Minibinder design against the Orf172 DNA-binding domain-containing protein

The target was a Bacteriophage T5 Orf172 DNA-binding domain-containing protein from the Terrabacteria group.

Target sequence: MQNGKAGNIYIISNLGSFGDNVFKIGMTRRLDPQERVDELGDASVPFRFDVHSFIFSEDAVSLEFKLHEIFNNKRVNKVNLRKEFFNVSIDELEKAVFELEPTAEFNRTMAAEEYWQSLSSDGNYVSMNSDSSGDDEDEPDSVFETATFSN

Starting binder sequence: SEEELVEELERVIKERRERFKDYLRDRRDRRAVRRYRRAARRVRRLARRTADFIDDYEDVAERLDITLFFIDYADGVFEEEERRRRRRRQ

Modelled complex:
């Protein structure tokens, strides 16, 4: 009876496009939520999203609302109408997810593979020696915006 | 028509991303930054022109929100680069 409410919550980040500690929390009714996430990033941002969680719910509309309410005062307010973007730590986010859905899976990894590759290759055709600066970034120390670390 | 404006918006969103990728290939190319910023301004203008009806196009509206967030983020990137250049000249 409630087919219009069932779906998946997705929680995604994009280090090179959003910076550290910014997450989008949304919902999709697609059978494959990964397809939705890929479509969202196609053309809009230069790097693929990292997915931290897909949470199936028979009432995903309500679940999305509850998550948005928990972080309502953390919405990013200084950009044009960023309705579903939140400036929170991954720890806060994981905690809220498990409080609402104890059986959910949550991936803390921010791989950001395309972003790190873009820094090491610097847009040039790669030579064997051109990736040295990217190799010494072994710790994701805040992973704050490093796209401007050089001229 | 609304549909024509939405189609144009989607095209400019894609062009803007390609201009940002051009910048990523050569971060010292100031022409690449200018071309990106021109496309980003076009996205902002189209976002304003479609504001009254874009929410009826839910898929595009969500992608536009992501695009506008990135445009503001990229402005911060360019500002930080300018700040670093000024410090090095001192």
């Amino acid at each position: 009876m409630q087919n219009g409410k069932a779906g998946n919550i997705y929680i995604i980040s994009n280090l090179g496009s959003f910076g550290d500690n910014v997450f989008k929390i949304g919902m999709t009714r697609r059978l494959d939520p990964q397809e939705r996430v890929d479509e969202l990033g196609d053309a809009s941002v230069p790097f693929r999203f990292d997915v931290h969680s897909f949470i199936f719910s028979e009432d995903a509309v309500s679940l999305e609302f509850k998550l948005h309410e928990i972080f309502n005062n953390k919405r990013v307010n200084k950009v044009n109408l960023r309705k579903e973007f939140f400036n929170v730590s991954i720890d806060e986010l994981e905690k809220a997810v498990f409080e609402l859905e104890p059986t959910a899976e949550f991936n803390r990894t921010m791989a950001a593979e395309e972003y790190w590759q873009s820094l090491s290759s610097d847009g040039n055709y790669v030579s064997m020696n051109s990736d040295s600066s990217g190799d010494d970034e072994d710790e994701p120390d805040s992973v704050f915006e490093t796209a401007t670390f050089s001229n | 028509s609304e549909e024509e404006l939405v189609e144009e918006l989607e095209r400019v969103i894609k062009e803007r991303r390609e201009r940002f990728k051009d910048y990523l290939r050569d971060r010292r190319d100031r022409r690449a930054v200018r071309r990106y910023r021109r496309a980003a301004r076009r996205v902002r203008r189209l976002a304003r022109r479609t504001a009254d009806f874009i929410d009826d196009y839910e898929d595009v509206a969500e992608r536009l929100d992501i695009t506008l967030f990135f445009i503001d983020y990229a402005d911060g990137v360019f500002e930080e680069e300018e700040r670093r250049r000024r410090r090095r000249r001192q």

All structures and changes in binding described here came from a computational model that judged predicted interfaces, and none was measured.

The first variant was I13->L + E80->A. Binder I13, in helix 1, lay against target A43, while E80, in helix 3, had no lasting contact. The variant was predicted to bind worse than the starting design, which remained the incumbent. The binder moved and L13 only grazed A43. Leucine's different branching may have fitted less well, though the swaps were not tested separately.

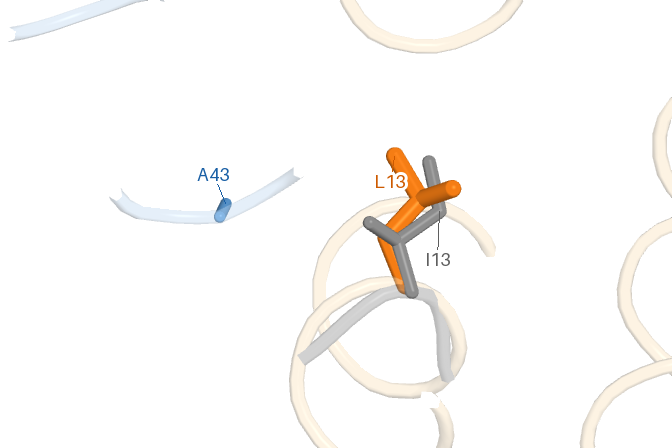
I13->L beside target A43, with the old side chain in gray, the new one in orange and the target in blue. Each close-up shows one of several predicted models, with close polar atoms joined by dashes; the text goes by what most predictions agree on, which may be fewer bonds.

L24->T + F69->M changed binder L24, which rested on target F47 from helix 1, and F69, which covered target F18, V22, V76 and F85 from helix 3. Predicted binding was about the same, and the incumbent stayed. T24 merely brushed F47, while M69 kept F18, V76 and F85 but lost V22. A flexible nonpolar chain could apparently stand in for the ring on this hydrophobic patch.

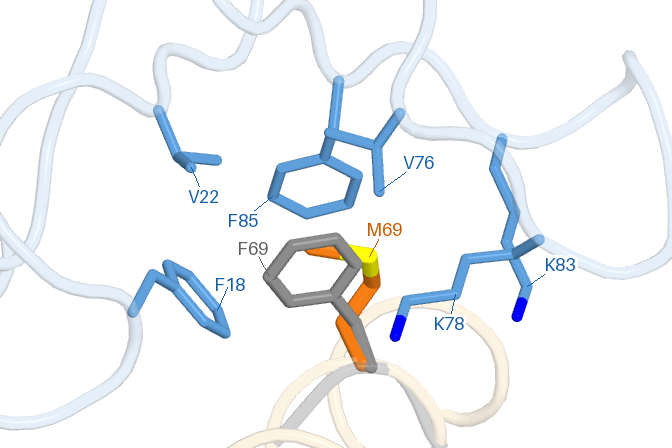
F69->M among target F18, V22, V76 and F85.

R25->Y replaced a helix 1 arginine that made no regular contact with the target. The variant was expected to bind about as well as the incumbent and was not kept. Y25 also stayed clear of the target, which probably explains the indifference.

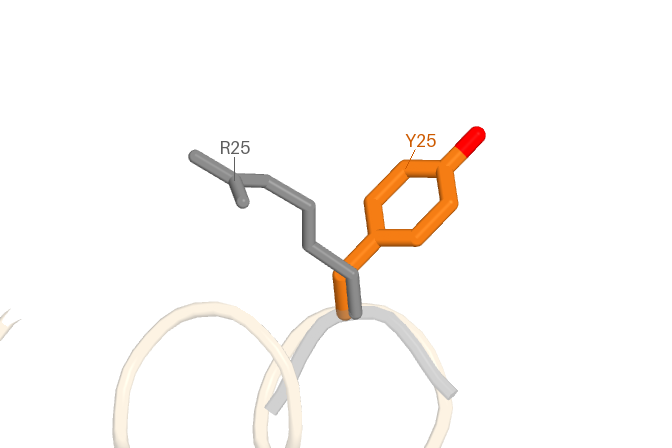
R25->Y, with no target residue near enough to be drawn.

R63->Y altered a helix 3 residue that leaned on target L40. This variant was predicted to bind better and became the incumbent. Y63 kept L40, added target A43 and S44, and hydrogen-bonded to the A43 backbone. As the binder settled, its D59 gained a salt bridge to target R30 and further contact with target R36. Tyrosine likely suited the spot because its ring could cover a surface while its hydroxyl could reach exposed backbone.

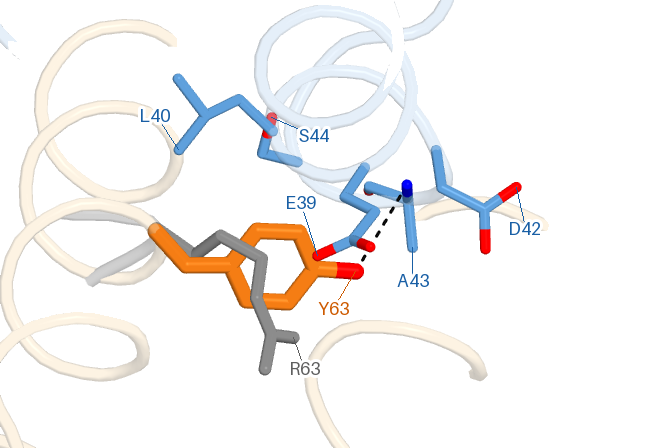
R63->Y near target L40, A43 and S44.

In F20->L + F69->D + R89->L, the binder gave up the helix 1 ring that sat on target P46, the ring on the patch around target F18 and F85, and an arginine outside the interface. The result was expected to be a much weaker binder and was dropped. The model could not place it reliably, so its contacts were unknown. Burying a charge at 69, where nonpolar methionine had been tolerated, was a plausible cause, but F20->L may also have contributed.

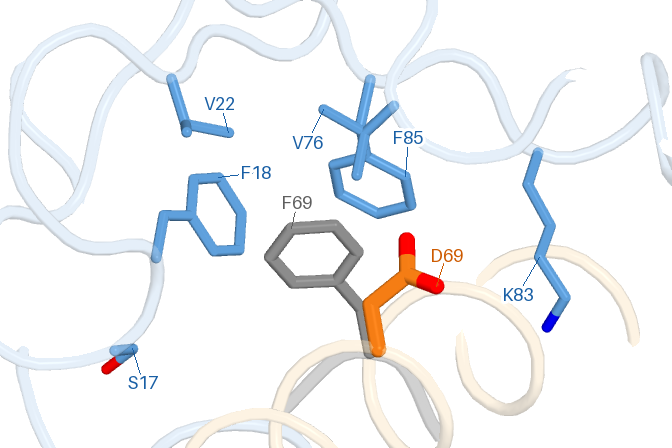
F69->D laid onto the earlier design's pose, near target F18, V22, V76 and F85.

L68->Y + Y73->M involved two helix 3 residues: L68 skimmed target K83, and Y73 lay along target S17, F18 and G19. Binding was predicted to be far worse, so the incumbent stood. No trustworthy arrangement of the complex emerged. The flat ring at 73 may have been needed on that shallow surface, or the bulkier residue at 68 may have interfered.

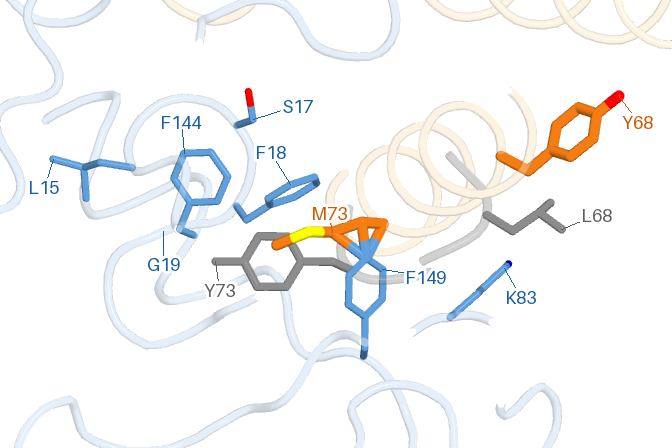
L68->Y + Y73->M with target S17, F18, G19 and K83.

D26->N + Y73->N paired a swap in a binder loop, away from the target, with another replacement of the ring over target S17, F18 and G19. It was predicted to bind far worse and was set aside. N73 made only a hydrogen bond to the S17 backbone, and binder I13 and R16 lost their hold on target A43. A small amide probably could not replace the ring's broad coverage, although D26->N could have played a part.

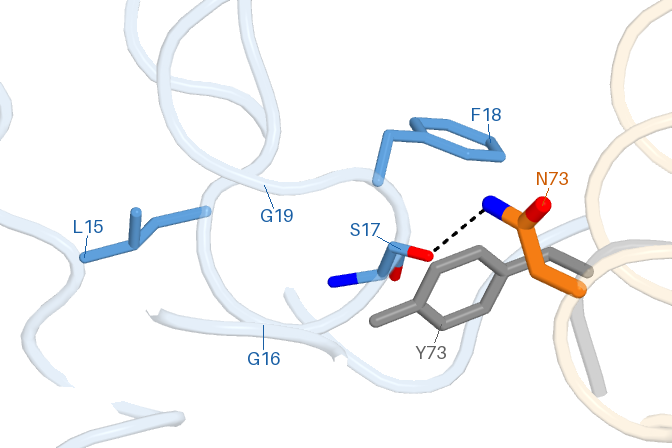
Y73->N beside target S17, F18 and G19.

I66->N changed the center of helix 3, where isoleucine filled a pocket lined by target F18, K24, L40, S44, F49 and F85. The variant was expected to be a weaker binder, and the incumbent was retained. N66 hydrogen-bonded to K24 and S44 but lost L40 and the phenylalanines. The new bonds apparently did not repay the lost hydrophobic burial.

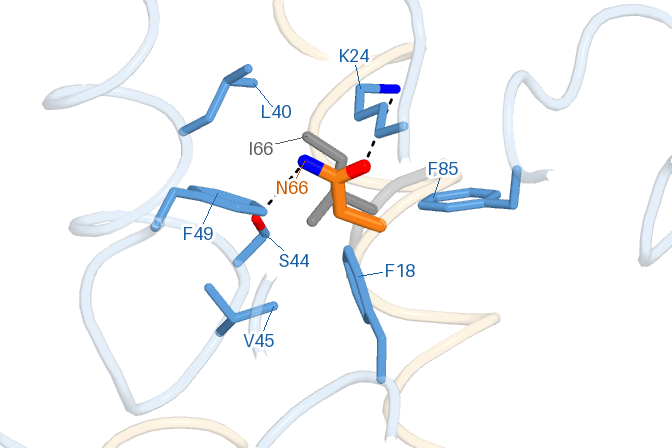
I66->N among target F18, K24, L40, S44, F49 and F85.

Next came R17->A + R30->E. Binder R17, in helix 1, touched target A43 and hydrogen-bonded to the backbone of target D42, while binder R30, in helix 2, was off the interface. The pair was predicted to bind better and was carried forward on top of R63->Y. A17 still touched A43, and binder Y63 moved its hydrogen bond from the A43 backbone to that of D42. Trimming the arginine may have made room for the tyrosine, but the charge change at 30 could also have mattered.

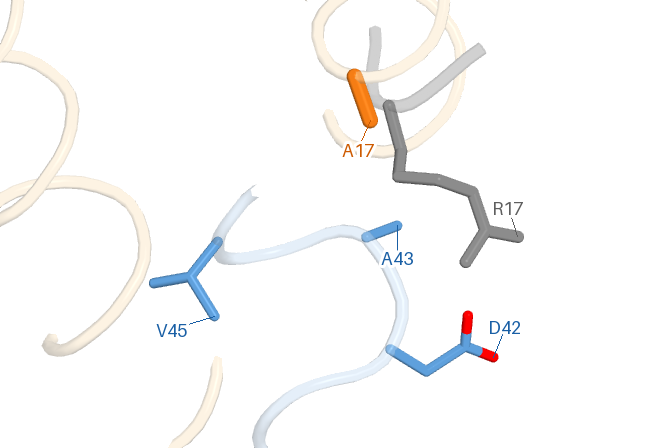
R17->A near target D42, A43 and V45.

R16->H + E58->R + E62->D followed. Binder R16 hydrogen-bonded to the backbone of target A43 and S44, and E58 had no fixed partner. Binder E62, in helix 3, formed salt bridges with target K24 and R36, hydrogen-bonded to Y10 and rested on L40. This combination was expected to be a far weaker binder and was discarded. H16 scarcely reached S44, D62 kept only the R36 bridge, and R58 found no partner. The shorter side chains at 16 and 62 probably lacked the reach, though the loss could not be assigned to one swap.

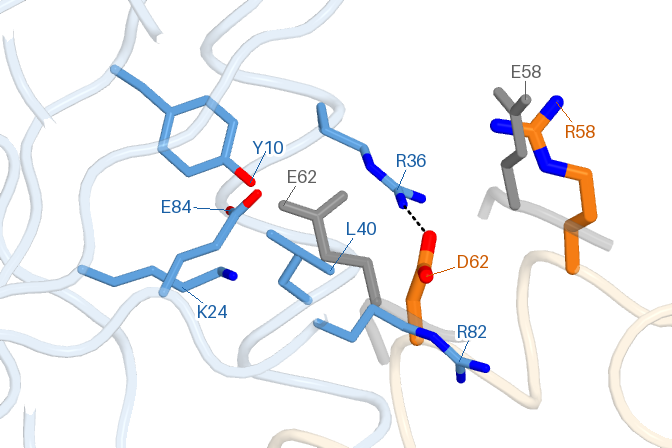
E58->R + E62->D with target Y10, K24, R36 and L40.

D26->N + I66->M combined the noncontacting loop position with the isoleucine in the pocket between target F18, L40 and F85. The model predicted far worse binding, and the incumbent held. M66 kept the isoleucine's partners and added target V45, so its own contacts did not explain the result. Binder Y63 lost target D42, and binder R27 lost a hydrogen bond to target S118. The longer, unbranched chain may have displaced the helix, but D26->N, never tried alone, was also a suspect.

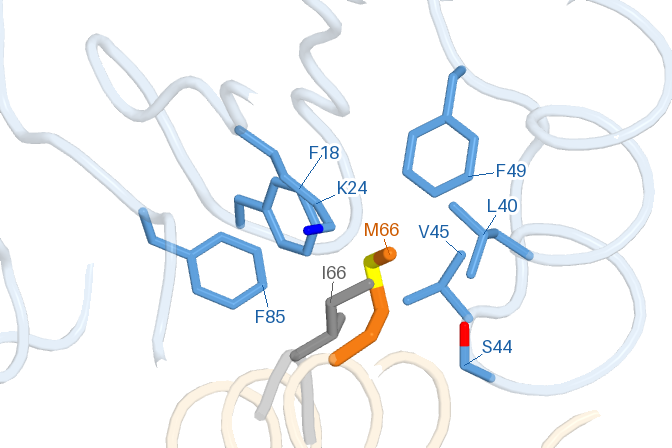
I66->M among target F18, K24, L40, V45, F49 and F85.

I66->N was then tried on the newer incumbent, whose isoleucine occupied the same pocket. It was again predicted to bind worse and was not adopted. N66 engaged only target K24, while binder Y63 lost target D42 and binder F70 lost target V45. The repeat supported the inference that this pocket preferred a nonpolar occupant.

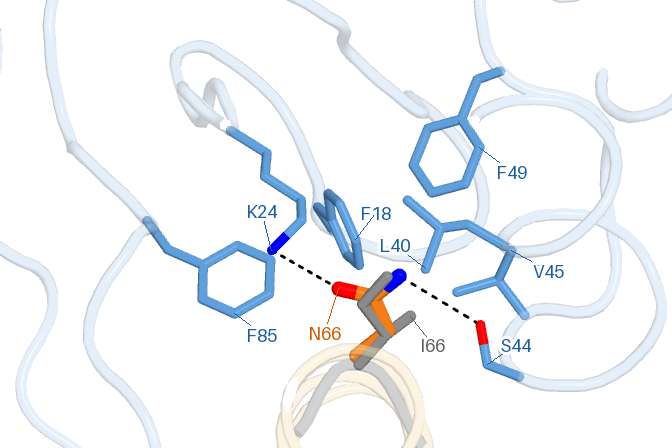
I66->N with target K24 and the surrounding F18, L40, F49 and F85.

F20->M + Y63->K + D65->T replaced the binder's ring on target P46, its tyrosine on target L40, D42 and S44, and a helix 3 aspartate paired with target R82. The variant was expected to be a much weaker binder and went no further. M20 still met P46. K63 formed a salt bridge with target E39 but left L40 and D42, and T65 lost the R82 bridge. Removing the tyrosine likely contributed, since that position had already favored it over a basic residue.

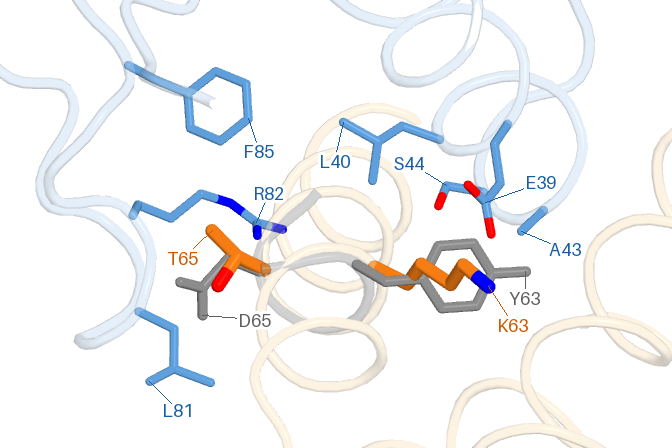
Y63->K + D65->T near target E39, L40, A43 and R82.

E62->M on its own removed the binder glutamate that linked target Y10, K24 and R36 and lay against L40. Predicted binding was far worse, leaving the incumbent in place. M62 touched R36 and L40 but made neither the salt bridges nor the hydrogen bond. Since methionine offered similar length without the charge, the carboxylate was probably what this basic site needed, despite the nearby target E84.

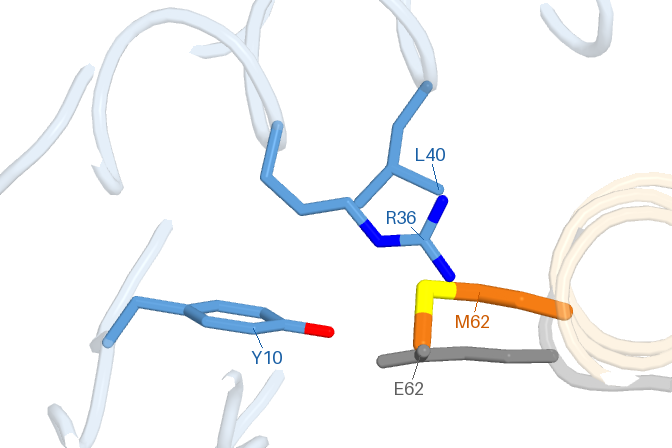
E62->M beside target Y10, R36 and L40.

L24->G + D72->V changed the binder leucine on target F47 and a helix 3 aspartate that just reached target V79. The variant was predicted to bind far worse and was rejected. The model found no dependable way to dock it. Threonine had been tolerated at 24, so losing the F47 contact seemed an insufficient cause. Glycine and valine, both poorer helix formers than the residues they replaced, may instead have unsettled the fold.

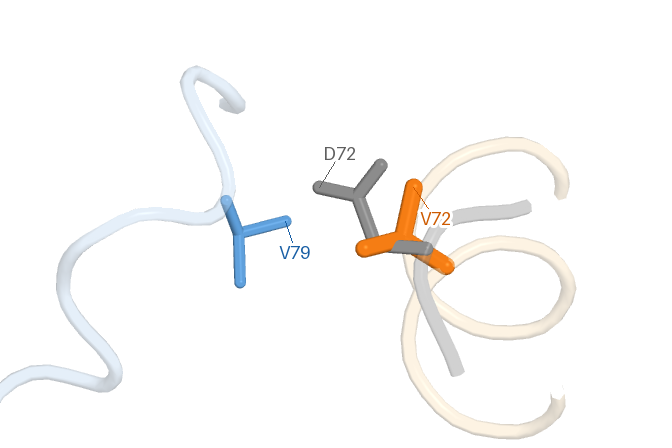
D72->V next to target V79.

R16->K + L24->Q + I66->V altered the binder's link to the backbone of target A43 and S44, its contact with target F47, and its pocket residue. This variant was expected to be a stronger binder and became the incumbent. K16 kept the backbone hydrogen bonds, Q24 only grazed target P46 and F47, and V66 retained every pocket partner except F49. Binder I13 also regained target A43. Valine, compact and branched like isoleucine, may have let the helix seat more closely, but no swap could be credited alone.

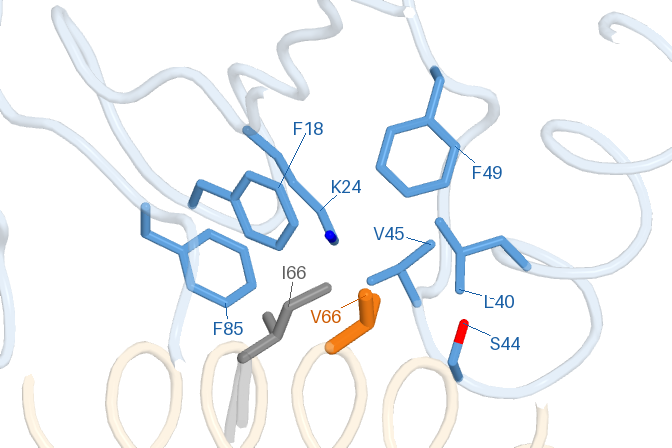
I66->V among target F18, K24, L40, S44 and F85.

That variant was the best overall. It carried R16->K + R17->A + L24->Q + R30->E + R63->Y + I66->V and was predicted to bind far better than the starting design, with a confidently modelled interface.

Final binder sequence: SEEELVEELERVIKEKAERFKDYQRDRRDERAVRRYRRAARRVRRLARRTADFIDDYEDVAEYLDVTLFFIDYADGVFEEEERRRRRRRQ

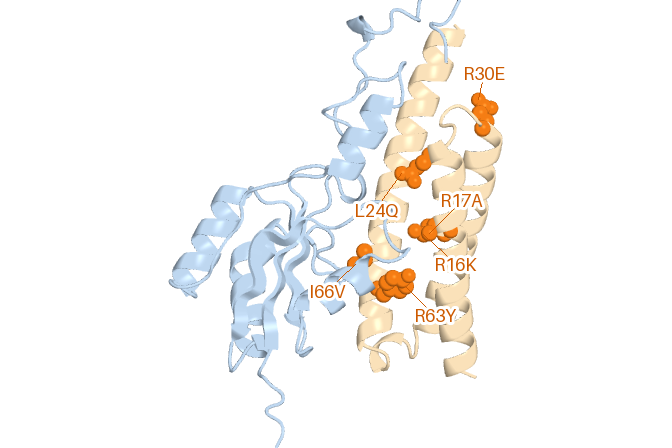
The final complex, with the target in pale blue, the binder in pale orange and the side chains that differ from the start as orange spheres.

The predictions favored an interface carried mainly by binder helix 3. The clearest preferences, each backed by a single swap, were glutamate at 62 for target Y10, K24 and R36, tyrosine at 63 for the stretch from target L40 to S44, and a nonpolar residue at 66, where the better designs had valine or isoleucine. Evidence from combined swaps pointed to a large nonpolar residue at 69 and a ring at 73, both near target F18. The final binder also used F70 against target V45 and P46, and D55, D59 and D65 against the target's basic side chains.

On helix 1, the predictions favored a long basic residue at 16 for the backbone of target A43 and S44. The best design also had alanine at 17 and phenylalanine at 20, while position 24 tolerated polar side chains. The swaps most clearly to avoid were those that removed the charge at 62 or made 66 polar. Aspartate at 62 or 69, methionine at 66, glycine at 24 and loss of the ring at 20 or 73 also appeared only in variants predicted to bind far worse, though always alongside other swaps.